An arginine projecting from one of the target's helices stood out at this site, its long, positively charged side chain lying against the polar face of a binder helix. The target was an HTH marR-type domain-containing protein from Bacillales, possibly a single domain of it, and the binder was a helical miniprotein of 78 residues. All structures and binding effects here were model predictions, and experiments might show something different.

Target sequence: MDKIPSKEDYQELAEFRYRLRKFLHFSELAATEVGITPHQHQLLLSIAGFPDREWMTPTEIAERLQIRHHSALGLIQRCEKINLVRRFDNPSDRRSVCVELTKTGQEILERLTIRHQSELRRLGLSHRNFMVKDIIGTTDSSV

Starting binder: NNSSYEGLSPEELEALKKKVQFLSDLAQEKIDEIEEPGMPEAHEEATKELEEIQKIEDLQEKKAALEEFVEKLKAILQ

The arginine was the target's R78. The binder met the site with helix 2, running from Q21 and F22, beside the target's K81 and T32–T37 stretch, to E36, beside the target's loop residue R68. Each variant was built on the best design so far, called the reference, and compared with it. Replacements always refer to the binder.

The first variant carried Y5D, exchanging an aromatic ring for a small acid in helix 1, where Y5 had no steady contact with the target. It ranked about level with the starting design, which remained the reference. D5 did not engage the target either, so the added charge probably had no partner there.

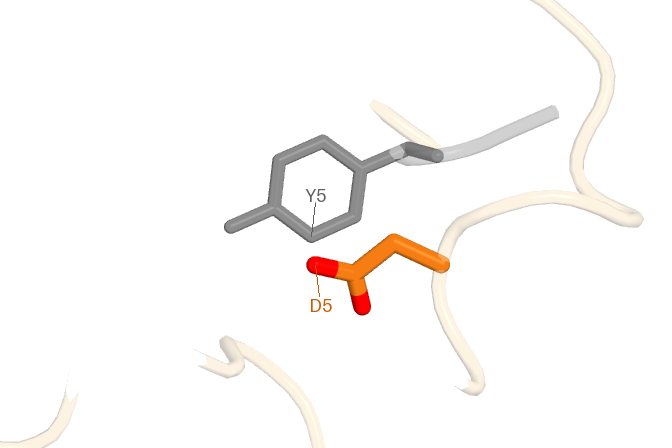
Y5D, with the old side chain in gray and the new one in orange; target residues, blue in these close-ups, were too distant to draw. In every panel, a dashed line is a polar contact in that particular model; the description keeps to bonds found in a majority of the models.

Q54E turned an amide into an acid of nearly the same shape, at a helix 3 position that did not touch the target. Predicted binding was essentially unchanged, and the replacement was not kept. E54 stayed clear of the interface, which likely explains the indifference.

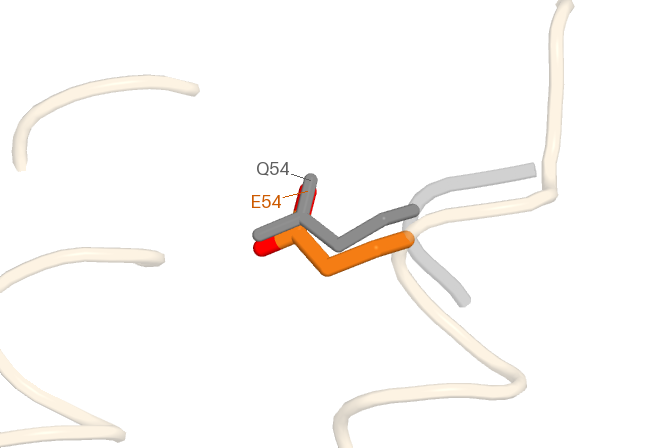
Q54E, with no target residue close enough to draw.

In helix 1, E6A trimmed away a glutamate that had no lasting target contact. The change was computed to be neutral and was set aside. A6 touched nothing on the target. Elsewhere the binder's E35 came to rest against the target's R68, without any evident benefit.

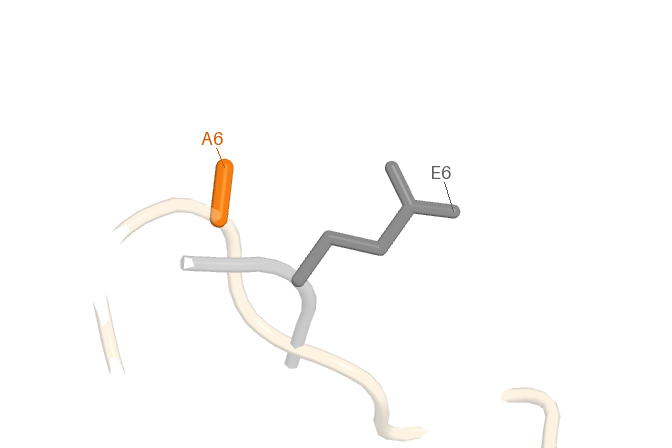
E6A, with no target residue in range.

L50F put an aromatic ring in place of a helix 3 leucine that lay off the interface. The variant performed about as well as the reference in silico and was not adopted. F50 made no target contact, but the binder's E35 now leaned on the target's R68, hydrogen-bonded to it through its own backbone, and also bonded to the target's H70. A longer list of contacts was evidently not enough to lift a design.

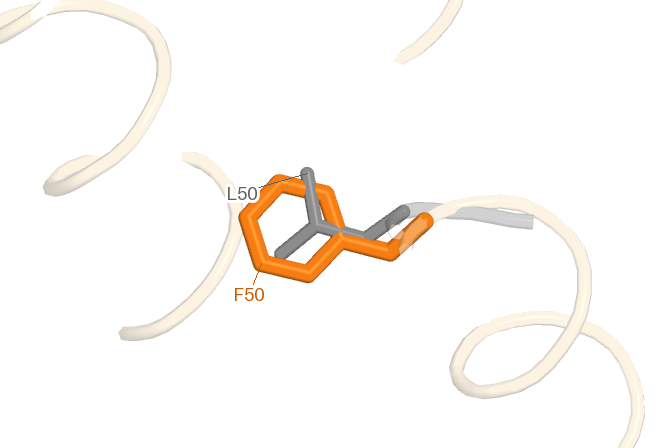
L50F, shown without target residues because none was near.

I76L swapped one branched hydrophobic side chain for its isomer in helix 4, where I76 did not engage the target. The ranking barely moved, and the starting design stayed in place. L76 was likewise out of contact, and so mild a change probably left the helix much as it was.

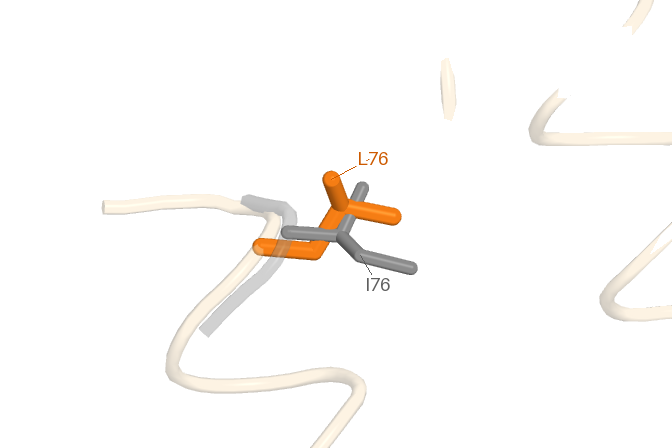
I76L, too far from the target for any of its residues to appear.

The next variant combined D25T, Q28M and H43F. In helix 2, D25 had hydrogen-bonded to the target's Q40, and both it and Q28 had lain against the target's R78; H43, in helix 3, had no target contact. The variant was predicted to bind far more weakly and was dropped. No reliable pose emerged, so new contacts could not be read. Removing an acid and an amide from beside the arginine may have spoiled a polar match, though no single replacement could be blamed.

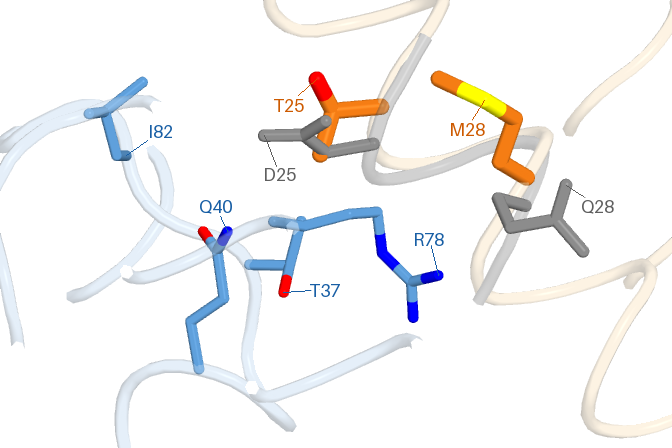
D25T and Q28M, with target residues T37, Q40, R78 and I82.

F22D replaced the helix 2 phenylalanine whose ring lay across the target's T32, G35, I36 and T37, where a helix gives way to a loop. This was computed to be strongly unfavorable and was rejected. The model could no longer place the binder with confidence. Glycine leaves backbone exposed, and threonine and isoleucine offer nonpolar carbon, a surface well suited to a flat ring. Aspartate would cover little of it and bring a charge that is costly to shield from water, which probably accounted for the loss.

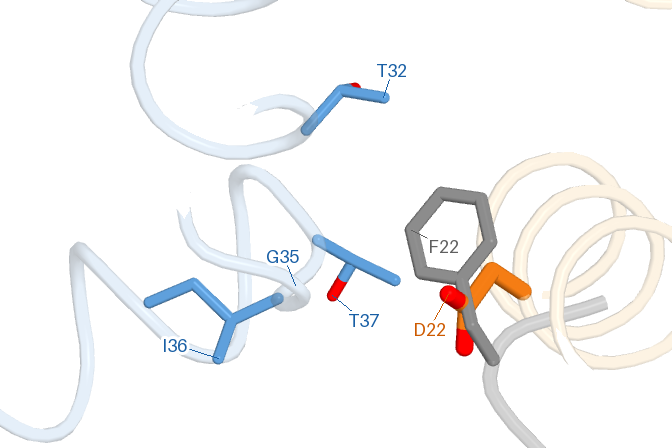
F22D, with target residues T32, G35, I36 and T37.

Q28D, D32F and I34D were made together in helix 2. Q28 had rested on the target's R78, D32 had formed a salt bridge with that arginine while touching the target's S71, and I34 had no target contact. The variant ranked far lower and was discarded. Its placement was too uncertain to assign contacts. Phenylalanine could not supply the salt bridge, and the shorter acid at 28 apparently did not rescue the design. Losing the hydrophobic I34 may also have unsettled the binder's own fold.

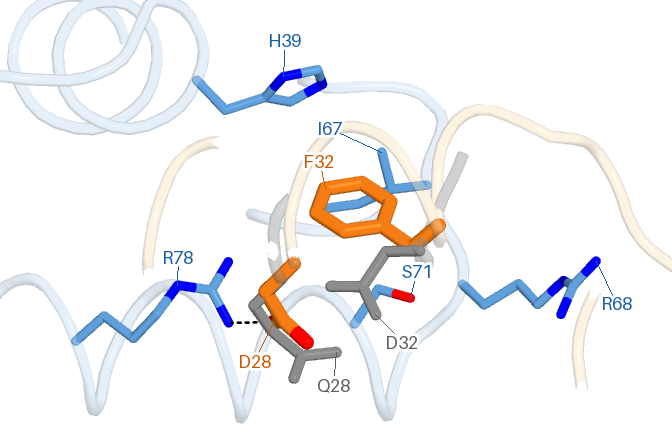
D32F and Q28D, with target residues H39, I67, R68, S71 and R78.

Another variant brought in rings with L26H, E29F and H43Y. L26 had lain against the target's T37. E29 had hydrogen-bonded to T37 and to the backbone of the target's H39, and had also pressed against that histidine; H43 was away from the interface. The combination underperformed badly in silico and went no further, yielding no dependable pose. A carboxylate suits hydroxyl and backbone donors at the start of a helix, and phenylalanine cannot replace those bonds. That was a plausible cause, although the other replacements may have contributed.

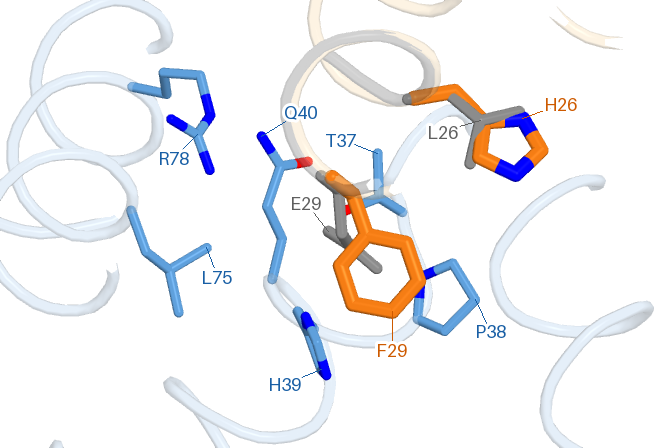
E29F and L26H laid onto the earlier design's pose, with target residues T37, P38, H39, Q40, L75 and R78.

Q21R, E29M and E36Q spanned the binding face of helix 2. Q21 had touched and hydrogen-bonded to the target's K81, E29 had bonded to the target's T37 and H39, and E36 had formed a salt bridge with the target's R68. The variant was predicted to bind much worse, and the reference stood. The binder found no well-defined position. Methionine offered glutamate's reach without its oxygens, while the other replacements put a positive charge near a lysine and removed a negative one near an arginine. Their shares could not be separated.

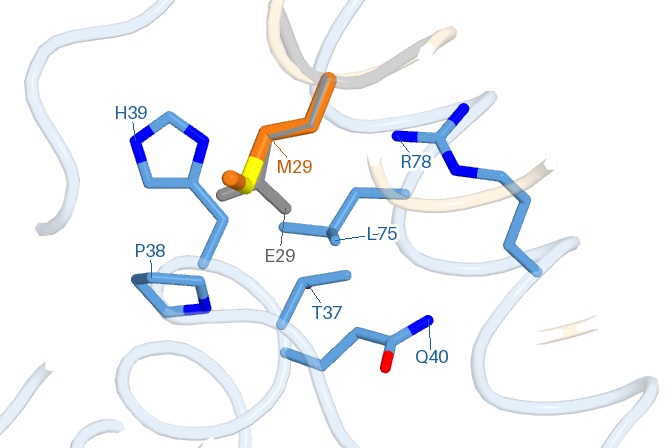
E29M laid onto the earlier design's pose, with target residues T37, P38, H39, Q40, L75 and R78.

E44K in helix 3 was combined with E68A and F69L in helix 4, none of the old residues having steady contact with the target. This variant was predicted to bind more tightly and became the reference, carrying all three replacements forward. The new side chains also stayed off the target, and the hydrogen bond from the binder's Q21 to the target's K81 disappeared. The contacts did not explain the gain. Altered charge or packing within the binder might have, but no replacement was tested alone.

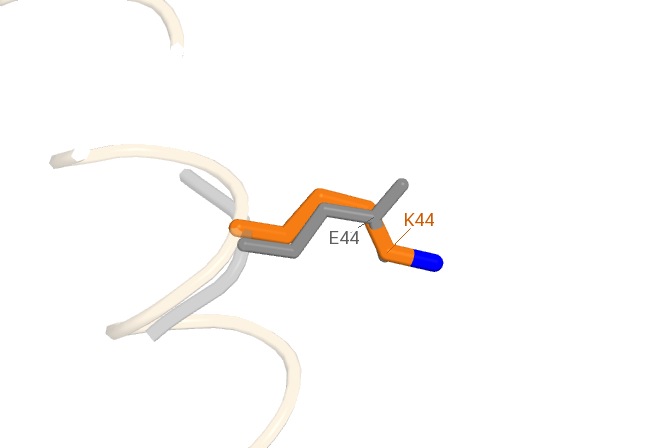
E44K, with no target residue near enough to show.

D25Q, E29N and D32H replaced the acids along the middle of helix 2 with other polar residues. D25 had engaged the target's Q40 and R78, E29 its T37 and H39, and D32 its S71 and R78. The set was computed to be highly unfavorable and was not retained. No trustworthy complex was obtained. Since all the new side chains could still form hydrogen bonds, polarity alone seemed insufficient; negative charge, exact reach or both probably mattered somewhere in this row.

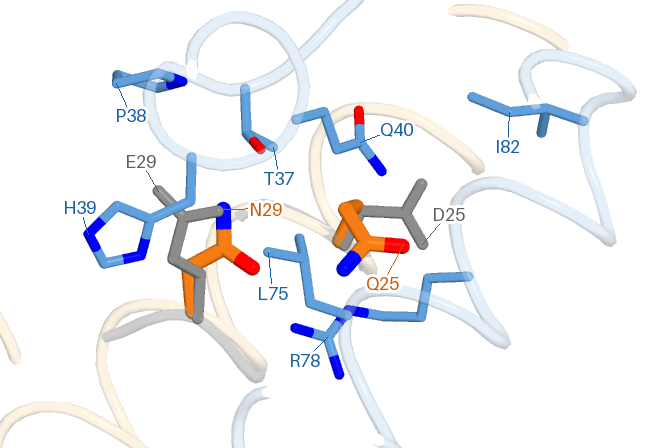
E29N and D25Q laid onto the earlier design's pose, with target residues T37, P38, H39, Q40, L75, R78 and I82.

M39S shortened a methionine in the binder's loop between helices 2 and 3, where it made no steady target contact. The variant ranked lower and was left behind. S39 did not reach the target either, so the interface offered no explanation. The methionine may have helped hold the loop against the rest of the binder.

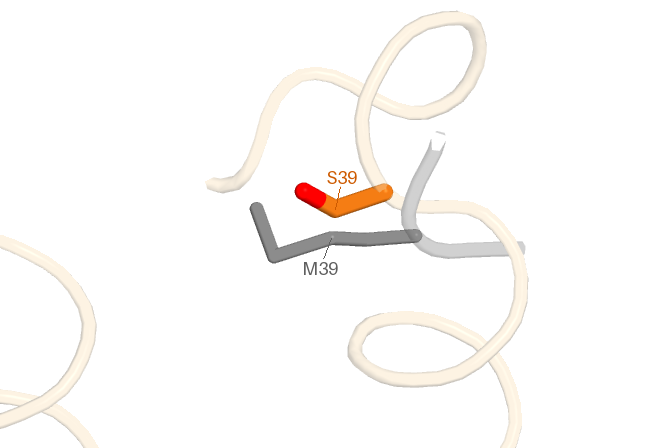
M39S, with no target residue within drawing distance.

At the end of helix 2, P37Y replaced a proline that had no lasting contact with the target. The variant outperformed the reference in silico and took its place. Y37 itself stayed off the target, but the binder's E35 and E36 now lay against the target's R68, and E36 gained a hydrogen bond to that residue's backbone. Removing proline's constraint may have let the helix end settle toward the target loop. That reading was tentative, since E35 had approached R68 before without benefit.

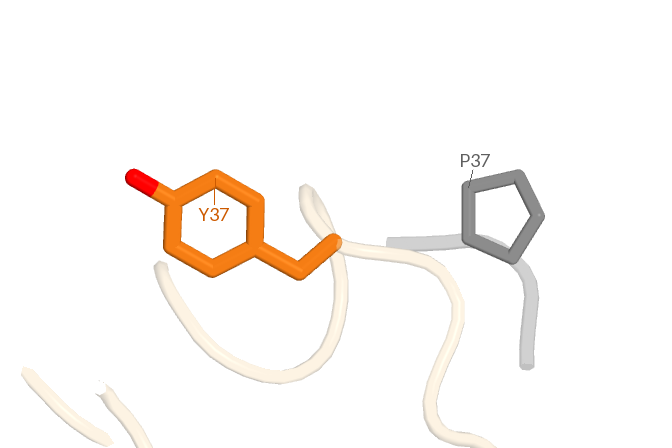
P37Y, with the old binder laid onto the new pose and no target residue close enough to draw.

Y5D was tried again on the updated reference, in which Y5 of helix 1 still did not touch the target. Predicted binding was about the same, and tyrosine was retained. D5 again made no contact, suggesting that this position mattered little to the interface in either background.

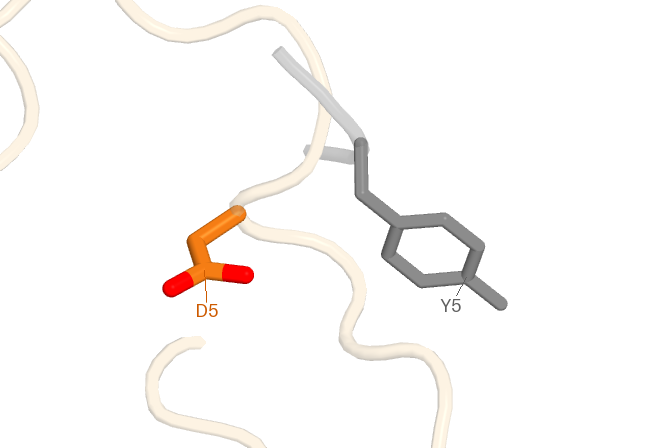
Y5D, with the old binder laid onto the new pose and no target residue in range.

D25P, L26V and Q28A altered the center of helix 2. D25 had bonded to the target's Q40 and, with Q28, flanked the target's R78, while L26 had covered the target's T37. The variant was predicted to bind far worse and was rejected. Its docking was too uncertain to interpret. Proline lacks the backbone hydrogen that a mid-helix position needs, and valine and alanine shortened the neighboring side chains, so helix distortion and lost contact were both possible causes.

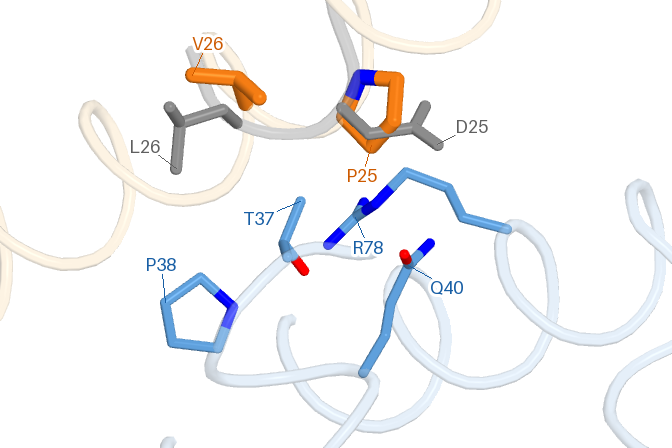
D25P and L26V, with target residues T37, P38, Q40 and R78.

N2G, E36A and K48A each made a side chain smaller. N2 in helix 1 and K48 in helix 3 had no target contact, whereas E36 had lain against the target's I67 and R68, holding the latter by a salt bridge and a hydrogen bond to its backbone. The variant ranked about the same and was not kept. A36 only grazed the target's Q66, I67 and R68. Meanwhile the binder's E29 gained packing against the target's T37 and a bond to the backbone of its Q40, and the binder's D32 bonded to the target's S71. Either these changes compensated, or the salt bridge at the edge of the site had contributed little.

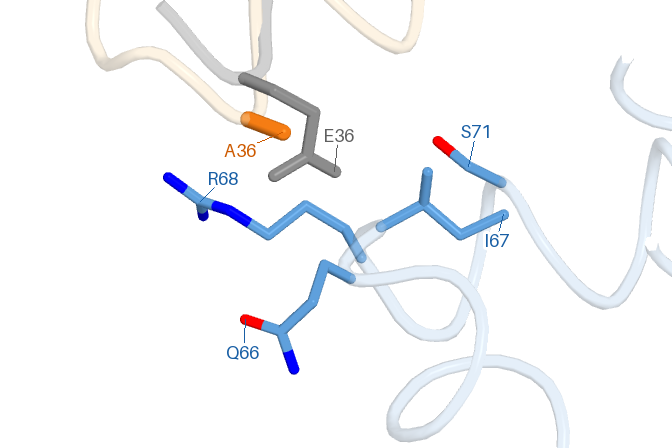
E36A, with target residues Q66, I67, R68 and S71.

The best design overall carried P37Y, E44K, E68A and F69L. It ranked higher than the start and had a confidently modelled interface, although none of its new side chains steadily touched the target.

Final binder: NNSSYEGLSPEELEALKKKVQFLSDLAQEKIDEIEEYGMPEAHKEATKELEEIQKIEDLQEKKAALEALVEKLKAILQ

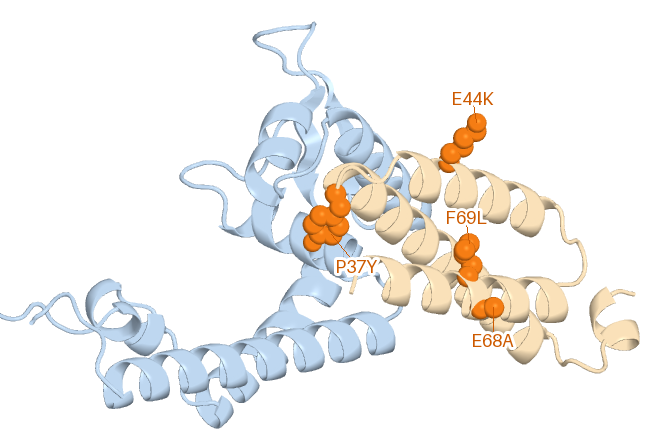
The final complex, with the target in pale blue, the binder in pale orange and the side chains that differ from the start as orange spheres.

Taken together, the predictions favored a binder helix with a nonpolar anchor followed by a row of acids. The clearest evidence concerned the binder's F22, whose ring covered the target's T32, G35, I36 and T37 and could not be traded for aspartate. Beside it, the hydrophobic L26 covered the target's T37. The favored row placed D25 at the target's Q40 and R78, E29 at its T37 and the backbone of H39, and D32 at its S71 and R78, with the amide of Q28 alongside the arginine. Those positions and L26 were changed only in combinations, so the support was for the set as a whole.

The edges looked more forgiving. The binder's E35 and E36 met the target's R68, with E35 also reaching H70, but the E36 salt bridge and the bond from the binder's Q21 to the target's K81 could each be lost without an overall predicted penalty. Away from the target, the predictions favored tyrosine over proline at binder position 37, methionine over serine at 39, and K44, A68 and L69 as a group. They argued against an acid at 22, and against combinations that neutralized the central acids, substituted bulky nonpolar residues for them, or put proline in the middle of the binding helix.